# Side-chain changes in a minibinder against Mb2274c

The starting design was an 83-residue helical minibinder that rested its third and fourth helices against Mb2274c, an uncharacterized HTH-type transcriptional regulator from Mycobacterium bovis.

Target sequence: MLSMSNDRADTGGRILRAAASCVVDYGVDRVTLAEIARRAGVSRPTVYRRWPDTRSIMASMLTSHIAAVLREVPLDGDDREALVKQIVAVADRLRGDDLIMSVMHSELARVYITERLGTSQQVLIEGLAARLTVAQRSGSVRSGDARRLATMVLLIAQSTIQSADIVDSILDSAALATELTHALNGYLC

Starting binder: SKEAVELAEELMELLEELAELNEDFDIDAYADFAENIENISPKELDQFFLEAFDEMLEYPEDEELMQRFLEAMKRYNDYAARQ

The predicted pose of the binder on its target:
Amino acid sequence: MLSMSNDRADTGGRILRAAASCVVDYGVDRVTLAEIARRAGVSRPTVYRRWPDTRSIMASMLTSHIAAVLREVPLDGDDREALVKQIVAVADRLRGDDLIMSVMHSELARVYITERLGTSQQVLIEGLAARLTVAQRSGSVRSGDARRLATMVLLIAQSTIQSADIVDSILDSAALATELTHALNGYLC
Amino acid sequence: SKEAVELAEELMELLEELAELNEDFDIDAYADFAENIENISPKELDQFFLEAFDEMLEYPEDEELMQRFLEAMKRYNDYAARQ
């Protein structure tokens, strides 16, 4: 496969970082390909060639952003408690993340809440299912269908990210993290 | 088993495609898995998929590749559930 040496991940990475910057500044629903291209220092056709619409850019940008958060909260073990600790810490970071919260208040989030799982959610479910399977083999996670367990964990954690603001007077950030820890450990034991 | 080898071979093909798209991706880090695919143990298969998951999350640059990776992960999880 032929490629120009400077067309690769660096160009894509610049476009995704520009998209994230636009979302923070304008909100995901008001972002345009023109502004993304301008901030990335590339032409609009260059952006369009890689992503045919803003929705596909946003999906890739969101996946890249969540991966960066996961790198900042490395998994410290392969048992239930290590997995729960990582999940709670990631959820806590995402609740304080302007990019994630802008997405959560957008039309894009409505699609993923009510209509279908997005690619990012599906990747996270399957990745978590694989890690839960390892934890089940050591006995720290209860037996059961790992994909179902992972899916329920995603729904629980996602709801604490999406709806934290409406319960803040009852469960502030620290309390929410504490209660999520109890809920996930209880569910998986 | 034969199914474990097929899963590992599929994942290796996906990583090779990732390397074609991304010069920063170090496919050589997976050379040991590639050399031992025919004798891959259950524990090595788990490690391979978990490491590849982290890599694919790092490089979400092609939706078709991500969909194929997702399908490979689903097949691995189905296989692992039967073990």

Binder L50, F53, L57, L70 and M73 covered a target helix along V123, E126, G127, A130 and R131. Around them, binder D46, D54, E58, E61 and D78 formed salt bridges with target arginines, while the loop between the two helices placed P60 against target T63 and S64.

None of these binders was made or assayed, so all structures and binding effects are predictions. Each trial added a pair of mutations to the running best, initially the starting design, and was compared with it.

## Trial 1: E23K and L50D

E23K with L50D was predicted to be neutral and was not kept. Binder L50, in helix 3, had packed against target A130 and R131. Aspartate traded that packing for a salt bridge with R131, perhaps an even exchange. The binder's new loop lysine found no lasting partner.

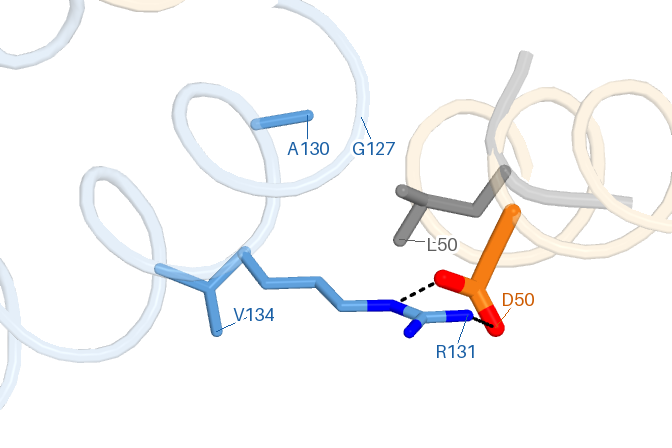
L50D near target G127, A130, R131 and V134, with the old side chain gray, the new one orange and target residues blue. Here and below, any dashes link polar atoms that lie close in one sampled model; some don't hold up in repeat predictions, and the text doesn't count them.

## Trial 2: A19Y and P60T

A19Y and P60T left predicted binding about the same, so the running best stood. Binder position 19, in helix 1, stayed off the interface. In the loop, threonine only grazed target T63, where proline had rested on T63 and S64. New hydrogen bonds from binder E61 and E63 may have compensated.

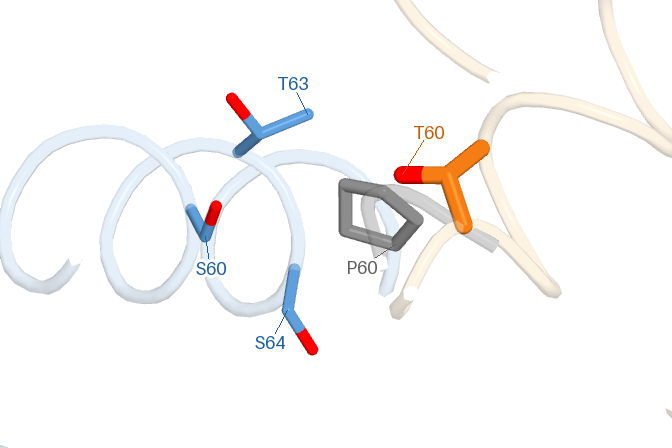
P60T beside target S60, T63 and S64.

## Trial 3: M73Y and Y76L

M73Y plus Y76L was predicted to impair binding and was dropped. In binder helix 4, Y73 extended methionine's contact with target E126 to V123 and G127, while L76 lost the old tyrosine's contact with target A130. The binder also shifted, breaking the bridge from its D46 to target R137. Either a crowding ring or the lost support could have been responsible.

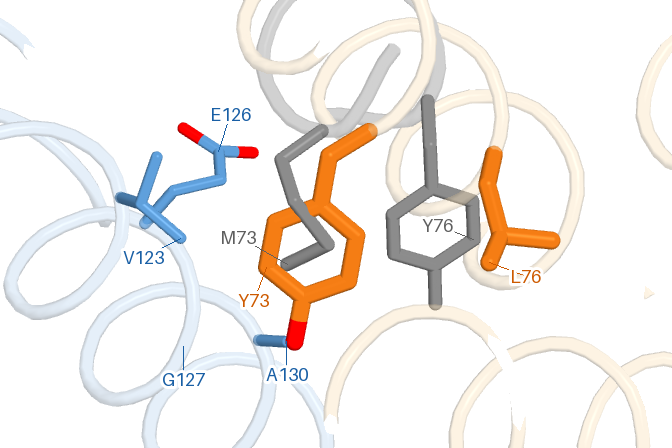
M73Y and Y76L with target V123, E126, G127 and A130.

## Trial 4: M73H and A80S

The predicted effect of M73H with A80S was negative, and neither was retained. Binder S80 gained a hydrogen bond to target R137, but H73 hardly reached target E126, and binder D54 lost its bridge to target R131. Flexible methionine may fit here better than a ring, although neither replacement at 73 was tried alone.

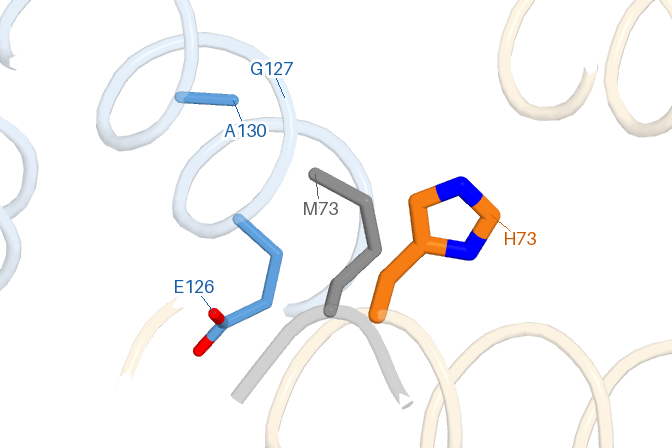
M73H next to target E126, G127 and A130.

## Trial 5: D54F and R82K

D54F and R82K gave a comparable predicted binder, which was set aside. Phenylalanine gave up aspartate's salt bridge with target R131 and lay against target L70, suggesting that nonpolar contact could stand in for charge at this spot on helix 3. Binder position 82, near the C-terminus, held no contact before or after.

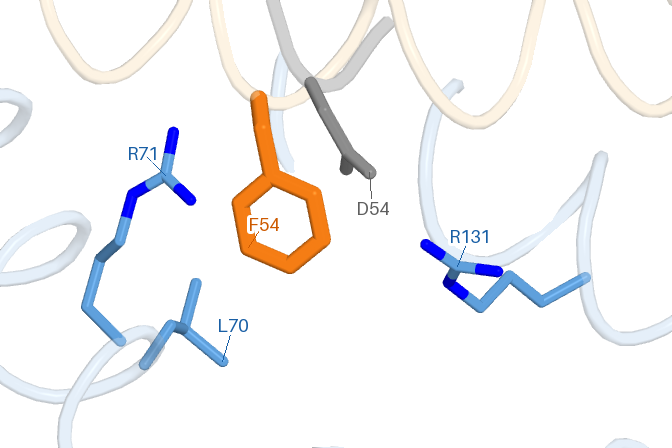
D54F among target L70, R71 and R131.

## Trial 6: F53I and E61K

F53I with E61K had a neutral predicted effect and was not adopted. The smaller isoleucine still met target G127 but no longer V123. Reversing the charge at binder 61 removed the salt bridge to target R50. Fresh packing elsewhere, including binder F49 on target A130, may have offset both losses.

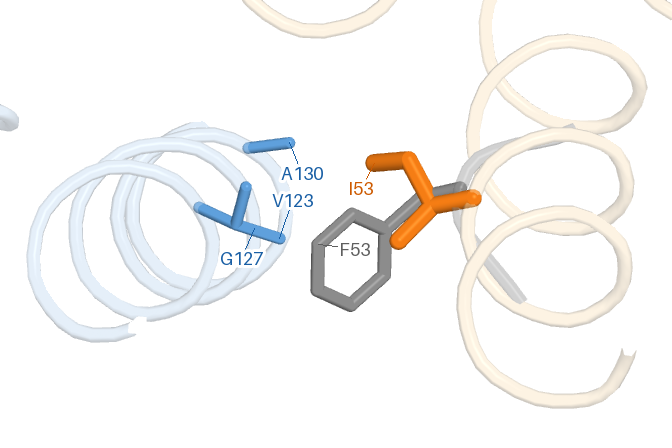
F53I facing target V123, G127 and A130.

## Trial 7: L50Y and F53W

Predicted binding was weaker with L50Y and F53W, so both were discarded. Binder Y50 preserved leucine's contacts with target A130 and R131. W53 added target L70 and L124 to phenylalanine's partners and hydrogen bonded to the V123 backbone. However, binder D54, Y76 and N77 each lost an interaction with target R131 or A130. Two enlarged residues a turn apart may have disturbed the surrounding fit.

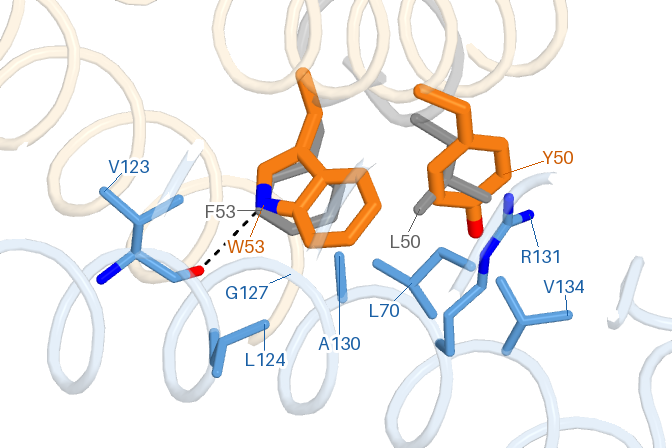
F53W and L50Y with target L70, V123, L124, G127, A130, R131 and V134.

## Trial 8: F53P and R75K

F53P and R75K were together predicted to be neutral, leaving the running best in place. Proline touched target G127 but lost V123, and binder position 75 remained out of contact. Proline usually strains a helix and offers less surface than phenylalanine, and the contacts do not explain why it was tolerated.

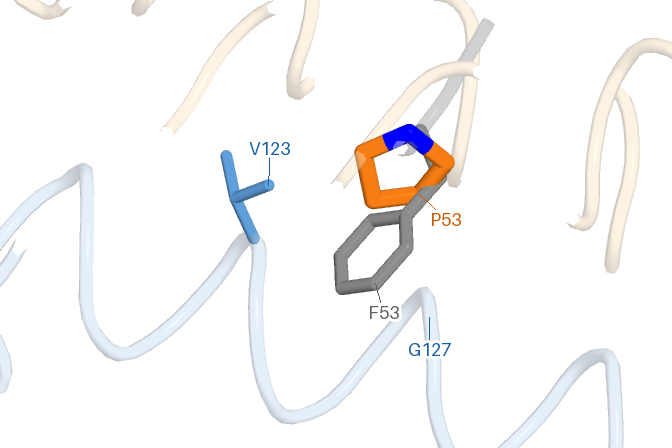
F53P opposite target V123 and G127.

## Trial 9: P60H and L70Y

With P60H and L70Y, predicted binding hardly changed, and the pair was not kept. Histidine replaced proline's contacts with packing and a hydrogen bond at target S60. Binder Y70 held on to target Q122 and V123 and added E126. The loss of salt bridges from binder D54 and E58 possibly cancelled these gains.

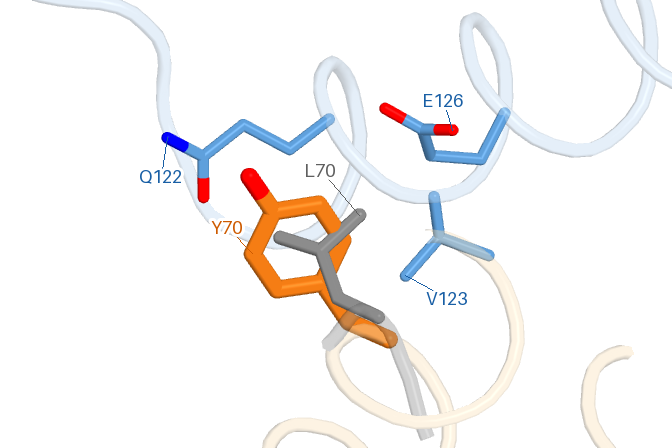
Binder L70Y against target Q122, V123 and E126.

## Trial 10: L50Y and K74R

L50Y combined with K74R was predicted to be neutral and went no further. Binder Y50 lay on target R131 but not A130. In helix 4, R74 retained lysine's hydrogen bond to target Q122 and added a salt bridge with E126, but it also sat near the positive target R147. Attraction and repulsion may have balanced.

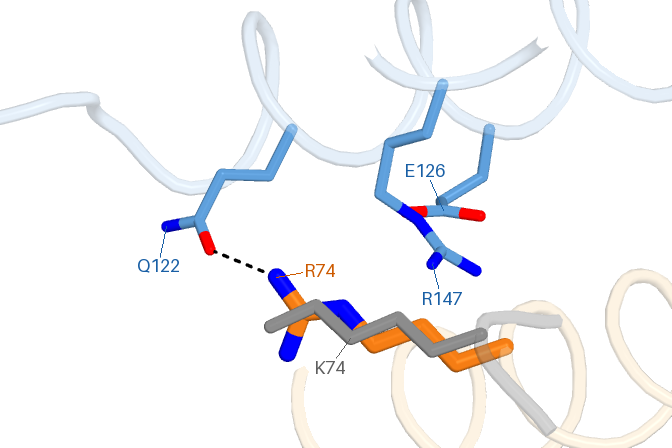
K74R near target Q122, E126 and R147.

## Trial 11: M66T and K74N

M66T and K74N produced a poorer predicted binder and were rejected. Binder position 66 made only glancing contact either way. N74 hydrogen bonded to target E126, but lacked lysine's packing on that residue and its bond to target Q122. Since arginine had been tolerated, a long, positive side chain may matter here.

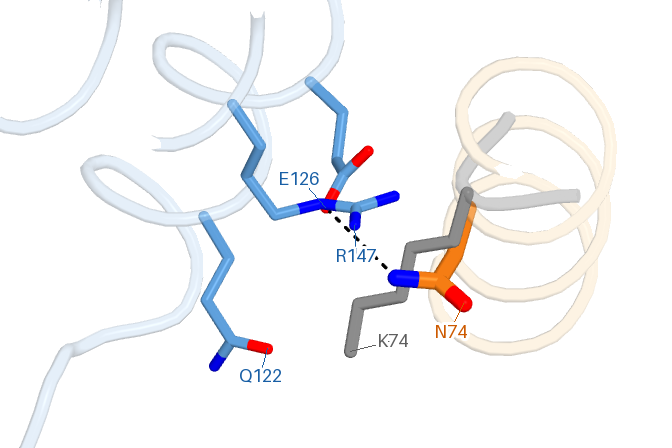
K74N alongside target Q122, E126 and R147.

## Trial 12: P60G and R75K

P60G with R75K was predicted to be deleterious and was dropped. Glycine lost proline's contacts with target T63 and S64 and probably loosened the binder loop. Binder K75 again stayed clear of the target and had already appeared in a neutral pair, which makes glycine the likelier cause.

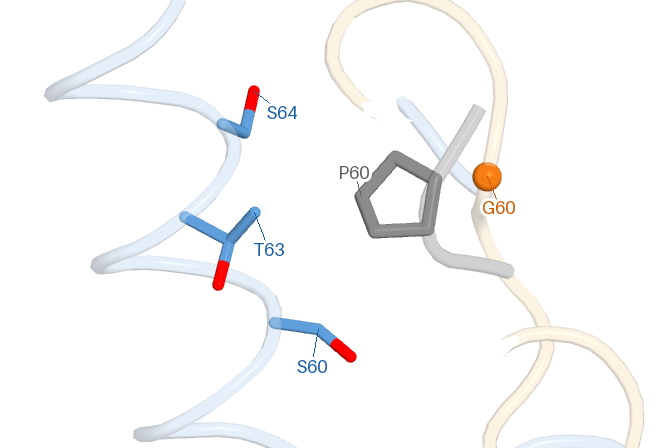
P60G by target S60, T63 and S64.

## Trial 13: Q67S and N77H

Q67S and N77H made predicted binding far weaker, and the running best stayed. The shorter binder S67 lost glutamine's hydrogen bond to target T119. Binder N77 had bonded to the target backbone at both E126 and A130. Histidine kept the E126 bonds and packed more widely, on target A129, A130 and R147, but lost the A130 bond. Well-placed amides may be worth more here than added bulk, though the two mutations cannot be separated.

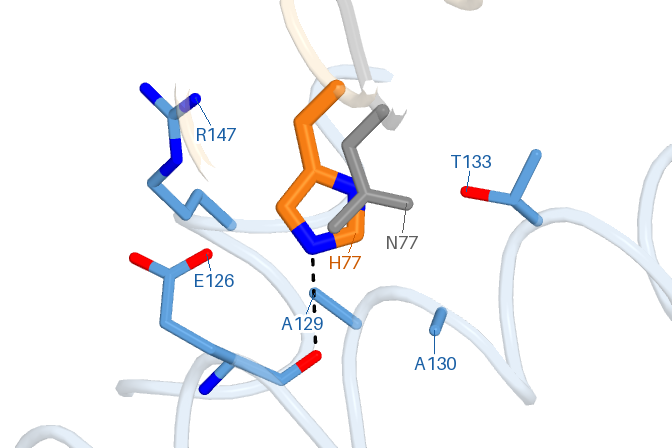
N77H with target E126, A129, A130, T133 and R147.

## Trial 14: E23D and P60Q

E23D with P60Q was predicted to be slightly beneficial and became the running best. Binder Q60 packed on target T63, as proline had, and also on S60, while hydrogen bonding to target S60 and S120. A flexible amide plausibly suits this hydroxyl-rich patch. Binder D23 settled against target A9, where glutamate had only brushed S5, and may also have contributed.

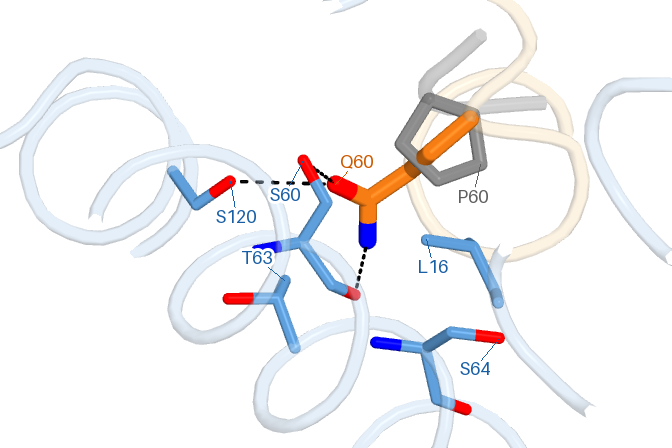
P60Q amid target L16, S60, T63, S64 and S120.

## Trial 15: L50Y and E55D

Adding L50Y and E55D was predicted to improve binding, and both were carried forward. In helix 3, D55 formed a salt bridge with target R71, whereas glutamate had lacked a stable partner. Binder Y50 rested on target R131 without leucine's A130 contact, and binder D54 lost its bridge to R131. Earlier pairs containing L50Y had brought no gain, which points toward D55, but their partners and background differed.

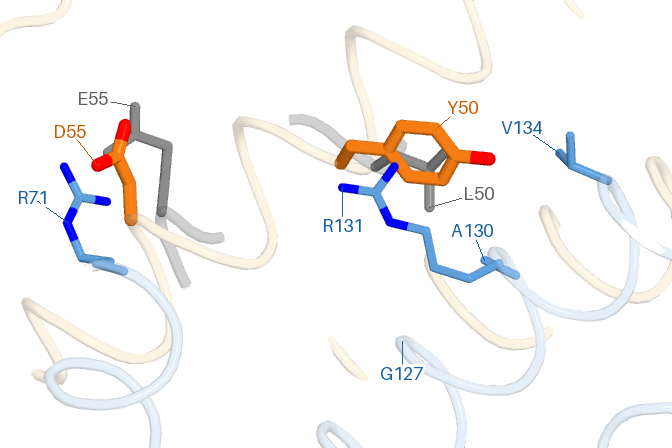
L50Y and E55D with target R71, G127, A130, R131 and V134.

## Trial 16: P42Q and D54L

P42Q and D54L gave stronger predicted binding and joined the running best. Binder D54, by now barely reaching target R71, became a leucine that packed on target L70 and R71. Unlike in the D54F trial, there was no salt bridge left to sacrifice, which may have made a nonpolar residue more useful. Binder Q42 also met target R137, which proline had not, and Y50 gained target L75 and Q86, so the credit cannot be assigned to one mutation.

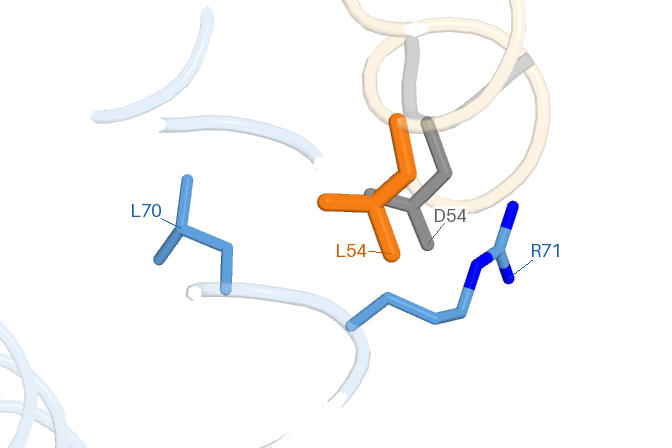
D54L beside target L70 and R71.

## Trial 17: D24R and Q67L

D24R with Q67L had a negative predicted effect and was not retained. Arginine turned the binder loop's like-charge approach to target D10 into a salt bridge, and binder L67 lay on target T119 as glutamine had. These local contacts do not explain the result. A lost backbone hydrogen bond between binder L21 and target D10, or lost packing of binder F53 on target L70, may have mattered more.

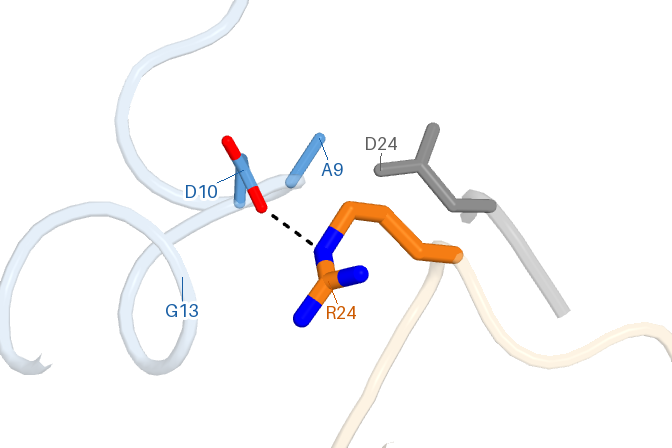
D24R near target A9, D10 and G13.

## Trial 18: D24I and E63L

D24I and E63L were predicted to be neutral as a pair and were not kept. Isoleucine removed the negative charge near target D10 and packed against it. Binder L63 preserved glutamate's contacts with target R50 and P52 and swapped a hydrogen bond to T119 for packing. Binder L21 and E61 lost contacts with target D10, perhaps offsetting any relief of repulsion.

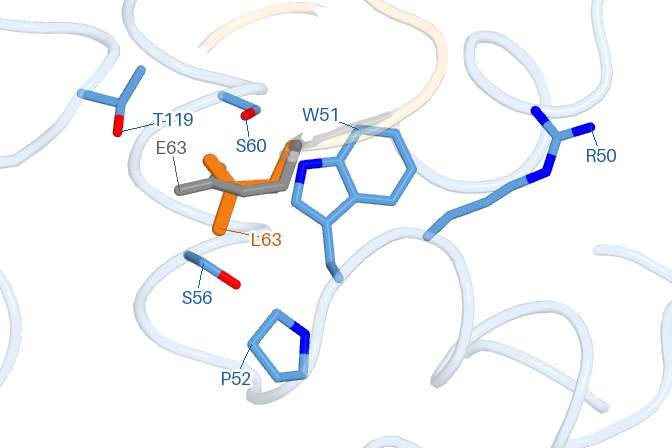
E63L with target R50, W51, P52, S56, S60 and T119.

## The best design

The design from trial 16 ranked highest, carrying E23D, P42Q, L50Y, D54L, E55D and P60Q. It was a far better predicted binder than the start, and its interface was modelled with confidence.

Final binder: SKEAVELAEELMELLEELAELNDDFDIDAYADFAENIENISQKELDQFFYEAFLDMLEYQEDEELMQRFLEAMKRYNDYAARQ

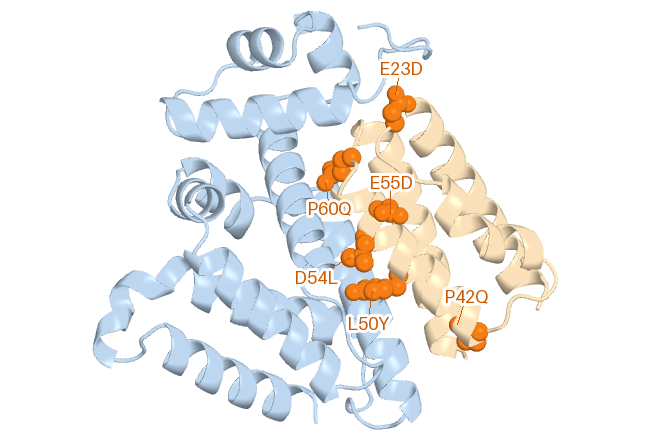
The whole final complex, with the target pale blue, the binder pale orange and side chains that differ from the start as orange spheres.

## What this target wants from a binder

The predictions favored a nonpolar face on binder helix 3, with F53, L54 and L57 covering the surface around target A67, L70, V123 and G127, and Y50 beside them on target L75 and R131. Acidic residues at binder 46, 55 and 78 paired with target R137, R71 and R147. In the loop, the preferred design used glutamine at binder 60 to hydrogen bond with target S60 and T63.

On binder helix 4, the predictions favored keeping methionine at 73, a long basic residue at 74 and asparagine at 77, all gathered around target E126, along with glutamine at 67 by target T119.

The changes to avoid, as predicted, were rings at binder 73 or 77, a shortened side chain at 74, glycine at 60, replacement of Q67, and enlarging 50 and 53 together. Each was seen only in paired mutations, so these are inferences. Several poorer predicted binders gained contacts at the mutated residue while losing others nearby, so a larger side chain is best judged by its effect on the whole interface.